Reshaping a nanobody against a phage tail assembly protein

The target, a phage tail assembly protein from Psychromonas (possibly one domain of it): MVNKITKKVELIKPIDVEEGEPIKSVELREPRAGEMRGLSFTNIMQLDVDTMTVLIPRISDLTERQMLNLSPVNMTPLFTGVVGFFVHIDSPSE

The starting nanobody, numbered sequentially along its chain, as is the target: QVQLQESGGGLVQPGGSLRLSCAASGTIFSNHFRGWYRQAPGKERELVASITRAGFTDYAESVEGRFTISRDNVKNTLYLQMNSLKPEDTAMYYCRDFRTDSWGQGTQVTVSS

Here is the predicted structure of the unmutated complex.
């Protein structure tokens, strides 16, 4: 499988930070088995909040604290962005 | 407002080594999610190595075991140690800060006998 795909997720509600402009988008890196250690694949695919709170900081610039304070409206774009890495769609063109 | 400056590129023989540096400046802290991309003539820019805020590293299959990404949080500098270089590693190498979507100007690496 070709690795190194990243994905930019636009947030519905910007995340305030101590210094600089609020975070309006989050770049996610495709998770590897190392980032998923201790996590259930089933829980990832079911958008489990506790699981995503652990995984997303491992594959992005967000912290666990930011995830614990994450606005509910941002959960869908972030969590589905993660799940999208696991959906394999064969393209007829290559 | 992050500004990235790459250095350390050059001409090297096959089997040689180079260490690229990417100095970051601005008000942004040094532990941002960052990576190295490369672009050979006529090809799309590809992610070669990355390191997340939490310190998780990852590499393209083509460079696994030969390249090492690291960072110095005190100097706000990202490094790419490139060993066992091959002609196919010839490319312009770019540093990217994923938090701010900032790019450096690039540094040329040419591997030629």
């Amino acid at each position: 499988m070709v690795n190194k795909i990243t994905k930019k997720v636009e947030l519905i509600k910007p995340i305030d930070v101590e210094e600089g402009e609020p975070i309006k988008s989050v770049e996610l890196r495709e998770p590897r088995a190392g980032e998923m250690r201790g996590l259930s694949f089933t829980n990832i695919m079911q958008l489990d909040v506790d699981t995503m709170t652990v995984l997303i900081p491992r594959i992005s610039d967000l912290t666990e604290r930011q995830m614990l304070n994450l606005s509910p409206v941002n959960m869908t774009p972030l969590f589905t962005g993660v799940v999208g890495f696991f959906v394999h769609i064969d393209s007829p063109s290559e | 407002q992050v500004q990235l400056q790459e250095s350390g590129g050059g001409l090297v023989q096959p089997g040689g080594s180079l260490r690229l540096s990417c100095a970051a400046s601005g008000t942004i802290f040094s532990n941002h999610f960052r990576g190295w991309y490369r672009q050979a003539p006529g090809k799309e820019r590809e992610l070669v190595a990355s390191i997340t805020r939490a310190g998780f590293t990852d590499y393209a299959e083509s460079v696994e075991g030969r390249f090492t990404i690291s960072r110095d949080n005190v100097k706000n500098t990202l490094y790419l140690q490139m060993n066992s270089l091959k002609p196919e590693d010839t490319a312009m190498y770019y540093c990217r800060d994923f938090r701010t979507d900032s790019w450096g100007q690039g540094t040329q690496v040419t591997v030629s006998s």

The site was rich in charged residues. Target Glu27 and Arg29 lay on a strand, beside a short helix carrying Pro57, Arg58 and Ile59 and a loop running from Ser60 to Thr63. The nanobody reached them with all three binding loops, CDR1 to CDR3. Every structure and outcome here was computed, not measured. Each candidate was built on the best design so far, the reference, and compared with it.

Carrying asparagine 31 to leucine and phenylalanine 98 to histidine, the first candidate was predicted to attach less firmly. In CDR1, Asn31 had only grazed target Asp61, while Phe98 in CDR3 had rested on target Thr6 and Glu27. No reliable pose emerged, and neither mutation could be singled out.

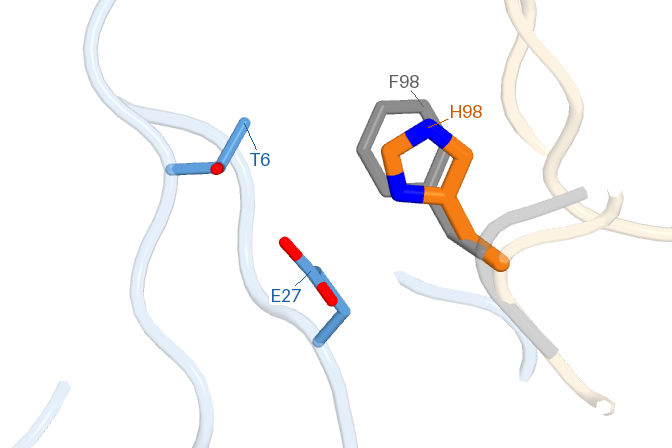
Phenylalanine 98 to histidine near target Thr6 and Glu27, with the old side chain gray, the new one orange and the target blue. Dashes in these pictures mark polar contacts in a single prediction; a bond that most other predictions lack is treated as absent in the text.

With asparagine 31 to aspartate and histidine 32 to arginine, predicted affinity was higher. Both CDR1 positions still only brushed the target. Binder Arg53 gained a backbone hydrogen bond with target Ser60, but CDR3 lost its salt bridges to target Asp61 and Lys8, so the contacts offered no clear explanation. This pair became the reference.

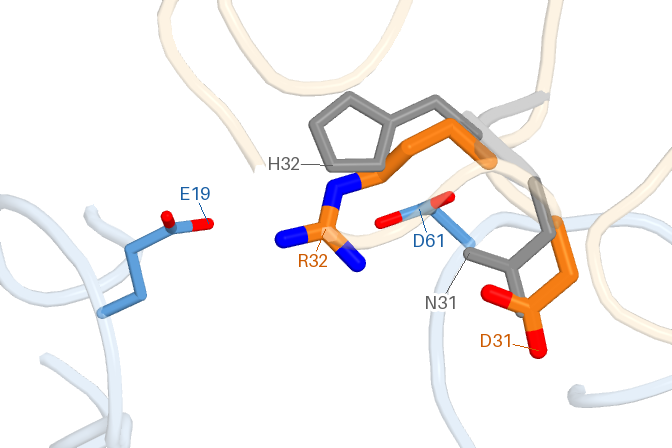
Histidine 32 to arginine and asparagine 31 to aspartate, with target Glu19 and Asp61.

After phenylalanine 56 to lysine, computed affinity was sharply reduced. This CDR2 residue had packed against target Glu35 and Arg58, its backbone hydrogen-bonded to target Arg29. The candidate had no dependable pose. Lysine probably replaced the broad ring poorly, and would bring positive charge near two arginines.

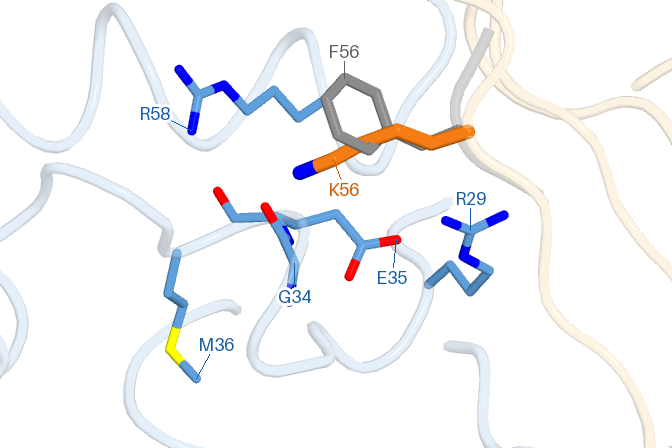
Phenylalanine 56 to lysine, overlaid on the reference pose, with target Arg29, Glu35 and Arg58.

Swapping arginine 53 to isoleucine, phenylalanine 56 to leucine and tyrosine 59 to histidine left a far weaker predicted binder, with no trustworthy pose. Within CDR2, Tyr59 had been peripheral, but Arg53 had formed a salt bridge with target Asp61. Isoleucine cannot supply that charge, nor leucine the ring at 56, though their effects were inseparable.

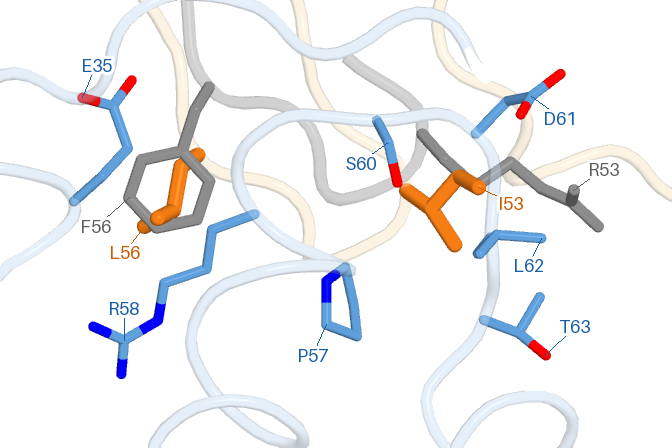
Arginine 53 to isoleucine and phenylalanine 56 to leucine, with target Glu35, Arg58 and Asp61.

The model estimated that isoleucine 28 to lysine left binding about the same. This CDR1 position kept its hydrogen bond to target Glu19, made through the backbone and so available to either residue. Binder Phe29 picked up contact with target Glu18, but the reference stayed.

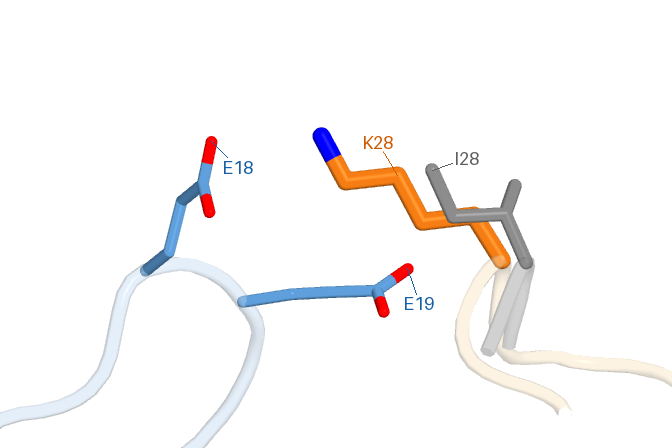
Isoleucine 28 to lysine, with target Glu18 and Glu19.

Introduced next, phenylalanine 29 to aspartate was a large improvement in predicted binding. The CDR1 ring had leaned on target Glu19, which aspartate hardly reached. Elsewhere, binder Arg53 met target Leu62, binder Ala54 met target Pro57, and binder Arg99 regained its salt bridge with target Asp61. Removing the ring may have let the loops settle better. This became the reference.

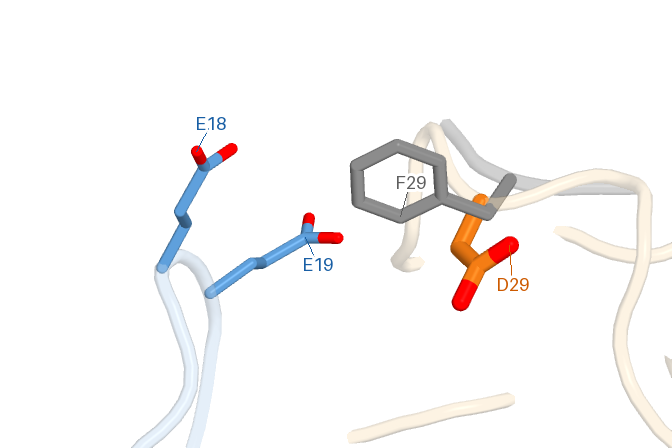
Phenylalanine 29 to aspartate, with target Glu18 and Glu19.

Bearing glycine 26 to asparagine, aspartate 58 to glycine and aspartate 101 to glutamate, the nanobody was expected to hold more firmly. Asn26 in CDR1 made no lasting contact, and Gly58 in CDR2 gave up a salt bridge with target Arg32. In CDR3, the longer Glu101 formed a salt bridge with target Lys8, despite nearby target Glu27. That reach may have helped, but was never isolated. All three were carried forward.

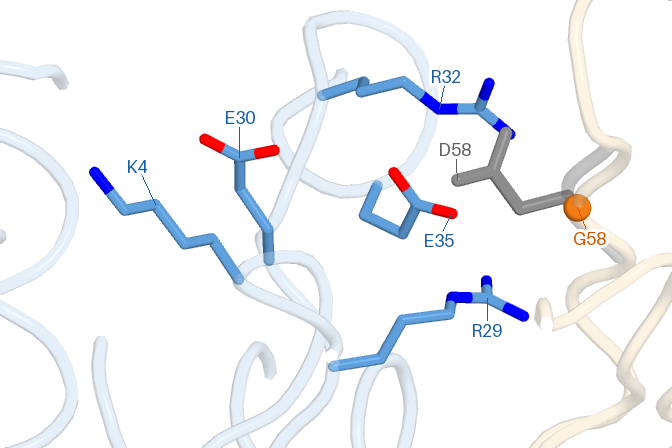
Aspartate 58 to glycine, with target Arg29 and Arg32.

With phenylalanine 33 to arginine, threonine 57 to isoleucine and glutamate 101 to aspartate, modelled affinity was far lower. Phe33 in CDR1 had lain against target Arg29, Ser60 and Asp61, while Thr57 in CDR2 made little contact. Shortening residue 101 also risked the bridge to target Lys8. No pose was convincing, and the cause remained open.

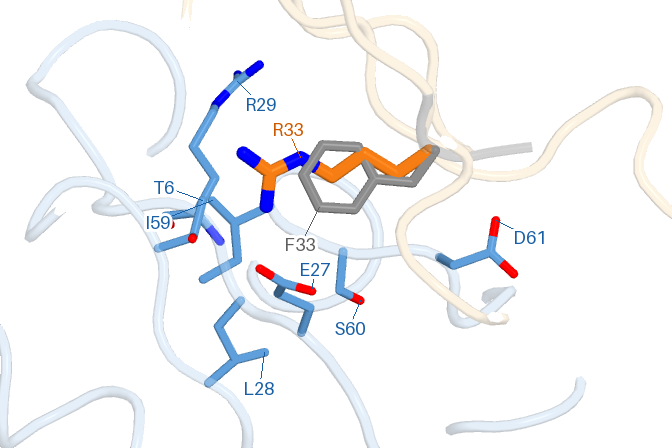
Phenylalanine 33 to arginine, overlaid on the reference pose, with target Arg29, Ser60 and Asp61.

Predicted affinity fell after glycine 58 to asparagine. Where glycine had skimmed target Arg29, asparagine packed against it and hydrogen-bonded to target Arg32. Binder Tyr59 and Glu64 also engaged that arginine, while binder Ile28 lost its packing on target Glu19. The added contacts may have come at the expense of the fit at CDR1.

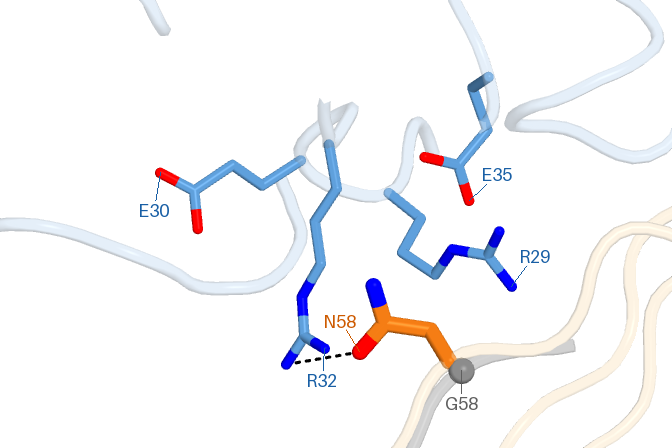
Glycine 58 to asparagine, with target Arg29 and Arg32.

Exchanging isoleucine 28 to asparagine, arginine 53 to threonine and phenylalanine 56 to glutamine gave a much weaker binder in the model. The main backbone hydrogen bonds survived, but Asn28 lost packing on target Glu18 and Glu19, and Gln56 on target Gly34. Thr53 lost the salt bridge to target Asp61 and contact with target Leu62 and Thr63. Together, these side chains evidently supplied something the backbone could not.

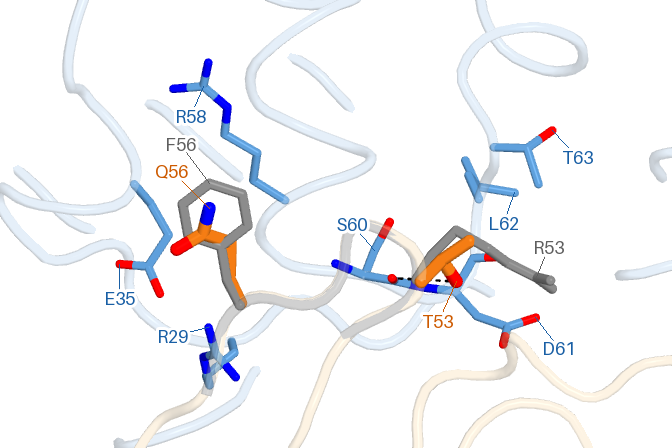
Arginine 53 to threonine and phenylalanine 56 to glutamine, with target Glu35, Arg58 and Asp61.

The model estimated that phenylalanine 33 to arginine, on its own, greatly diminished binding. It found no reliable pose, so this mutation could have accounted for the earlier triple's decline. A flexible, positive side chain probably suited the space beside target Arg29 much less than a flat, neutral ring.

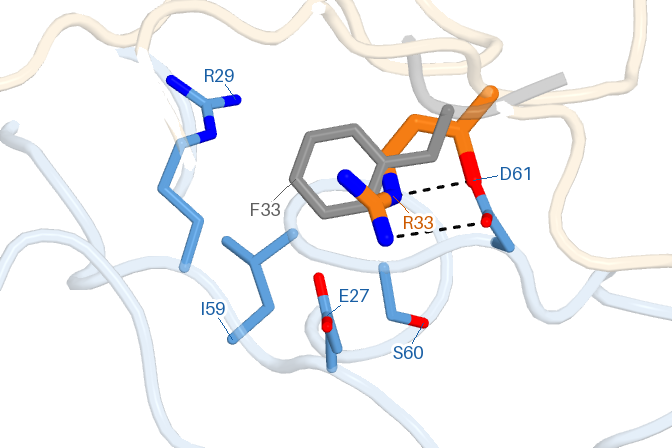
Phenylalanine 33 to arginine, with target Arg29, Ser60 and Asp61.

Introduced together, phenylalanine 33 to tyrosine and arginine 99 to lysine were a major predicted setback, leaving the pose uncertain. In CDR3, Arg99 had packed on target Ile23 and paired with target Asp61. Tyrosine's extra hydroxyl may have crowded the site, or lysine's smaller charged group may have fitted poorly.

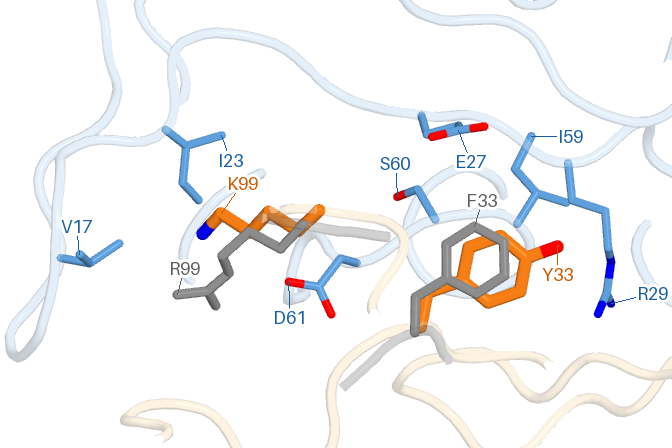
Phenylalanine 33 to tyrosine and arginine 99 to lysine, overlaid on the reference pose, with target Ile23, Arg29 and Asp61.

Carrying glycine 58 to glutamate, arginine 96 to glycine and arginine 99 to tyrosine, the candidate was predicted to attach far less firmly. No credible pose remained. The two CDR3 arginines had formed salt bridges with target Glu27 and Asp61, respectively. Losing both charges was a plausible cause, though residue 58 could have contributed.

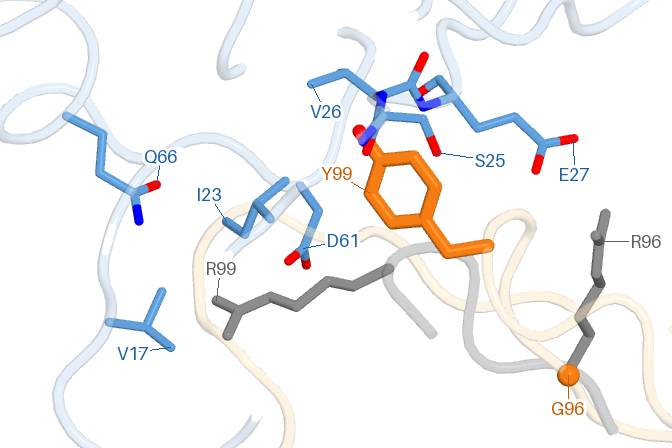
Arginine 99 to tyrosine and arginine 96 to glycine, overlaid on the reference pose, with target Ile23, Glu27 and Asp61.

For alanine 54 to valine, computed affinity was much lower. Valine still touched target Pro57 and Arg58, but this CDR2 position lost its backbone hydrogen bond with Pro57. The branched side chain perhaps held the loop off the helix. New bonds from binder Tyr59 and Glu64 to target Arg32 did not compensate.

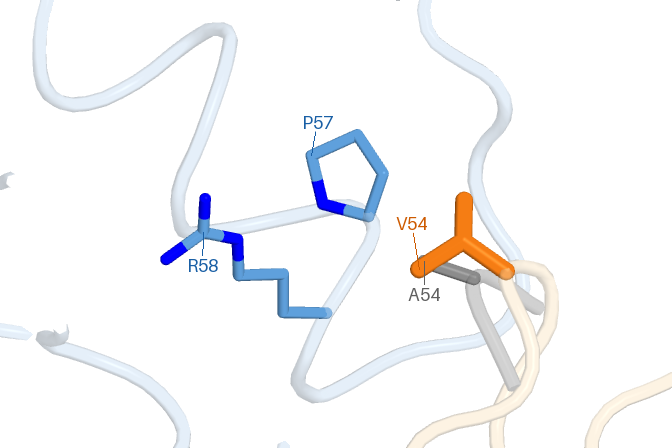
Alanine 54 to valine, with target Pro57 and Arg58.

After phenylalanine 33 to leucine, arginine 99 to valine and glutamate 101 to aspartate, expected affinity dropped steeply, with no dependable pose. The mutations removed the ring beside target Arg29 and a charge facing target Asp61, and shortened the reach toward target Lys8. Any of these could have mattered.

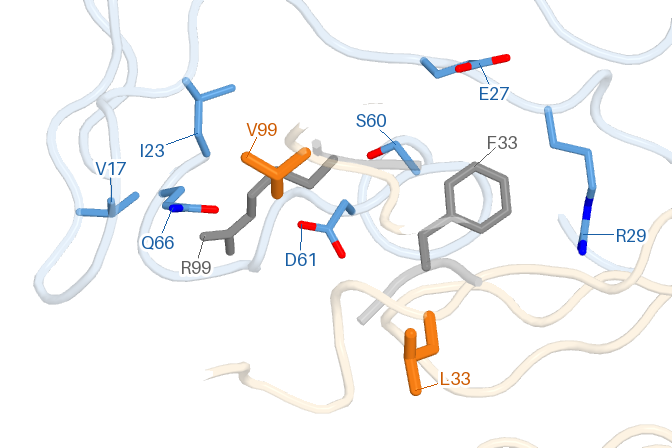
Phenylalanine 33 to leucine and arginine 99 to valine, overlaid on the reference pose, with target Ile23, Arg29 and Asp61.

Swapping arginine 53 to histidine left a weaker predicted binder. Histidine kept the backbone bond to target Ser60 and the packing on target Asp61, Leu62 and Thr63, but lost both the salt bridge and the hydrogen bond to Asp61. Being shorter and mostly neutral, it apparently could not stand in for arginine.

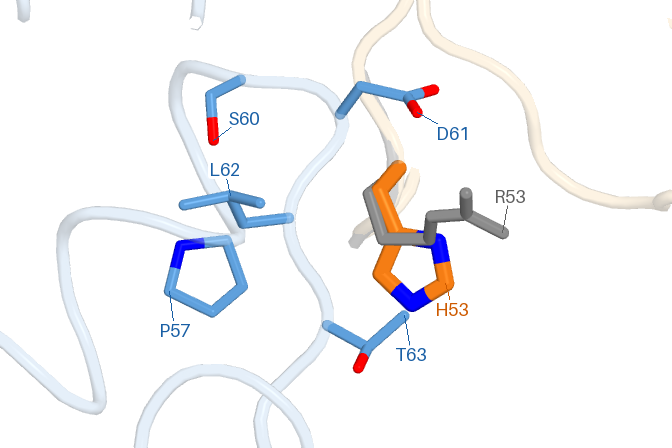
Arginine 53 to histidine, with target Ser60, Asp61, Leu62 and Thr63.

The best design overall carried Asn26, Asp29, Asp31, Arg32, Gly58 and Glu101. It had a confidently modelled interface and was predicted to bind far better than the starting nanobody.

Its sequence: QVQLQESGGGLVQPGGSLRLSCAASNTIDSDRFRGWYRQAPGKERELVASITRAGFTGYAESVEGRFTISRDNVKNTLYLQMNSLKPEDTAMYYCRDFRTESWGQGTQVTVSS

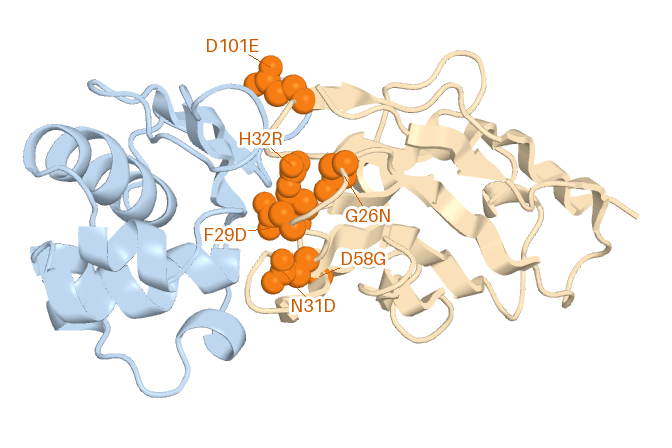
The final complex, with the target pale blue, the binder pale orange and the mutated side chains as orange spheres.

For this target, the predictions favored a binder with phenylalanine at 33, against target Arg29, Ser60 and Asp61, and at 56, against target Glu35 and Arg58. They favored arginine at 53 to pair with target Asp61, and a small alanine at 54 so the backbone could meet target Pro57. Aspartate at 29 was strongly preferred to phenylalanine, apparently through indirect effects. Arginines at 96 and 99, facing target Glu27 and Asp61, and glutamate at 101, facing target Lys8, also looked worth keeping, although they were only changed in combinations. The predictions argued against positive charge in place of the rings at 33 and 56, against more bulk at 54, and against trading glycine 58 for extra contacts with target Arg32.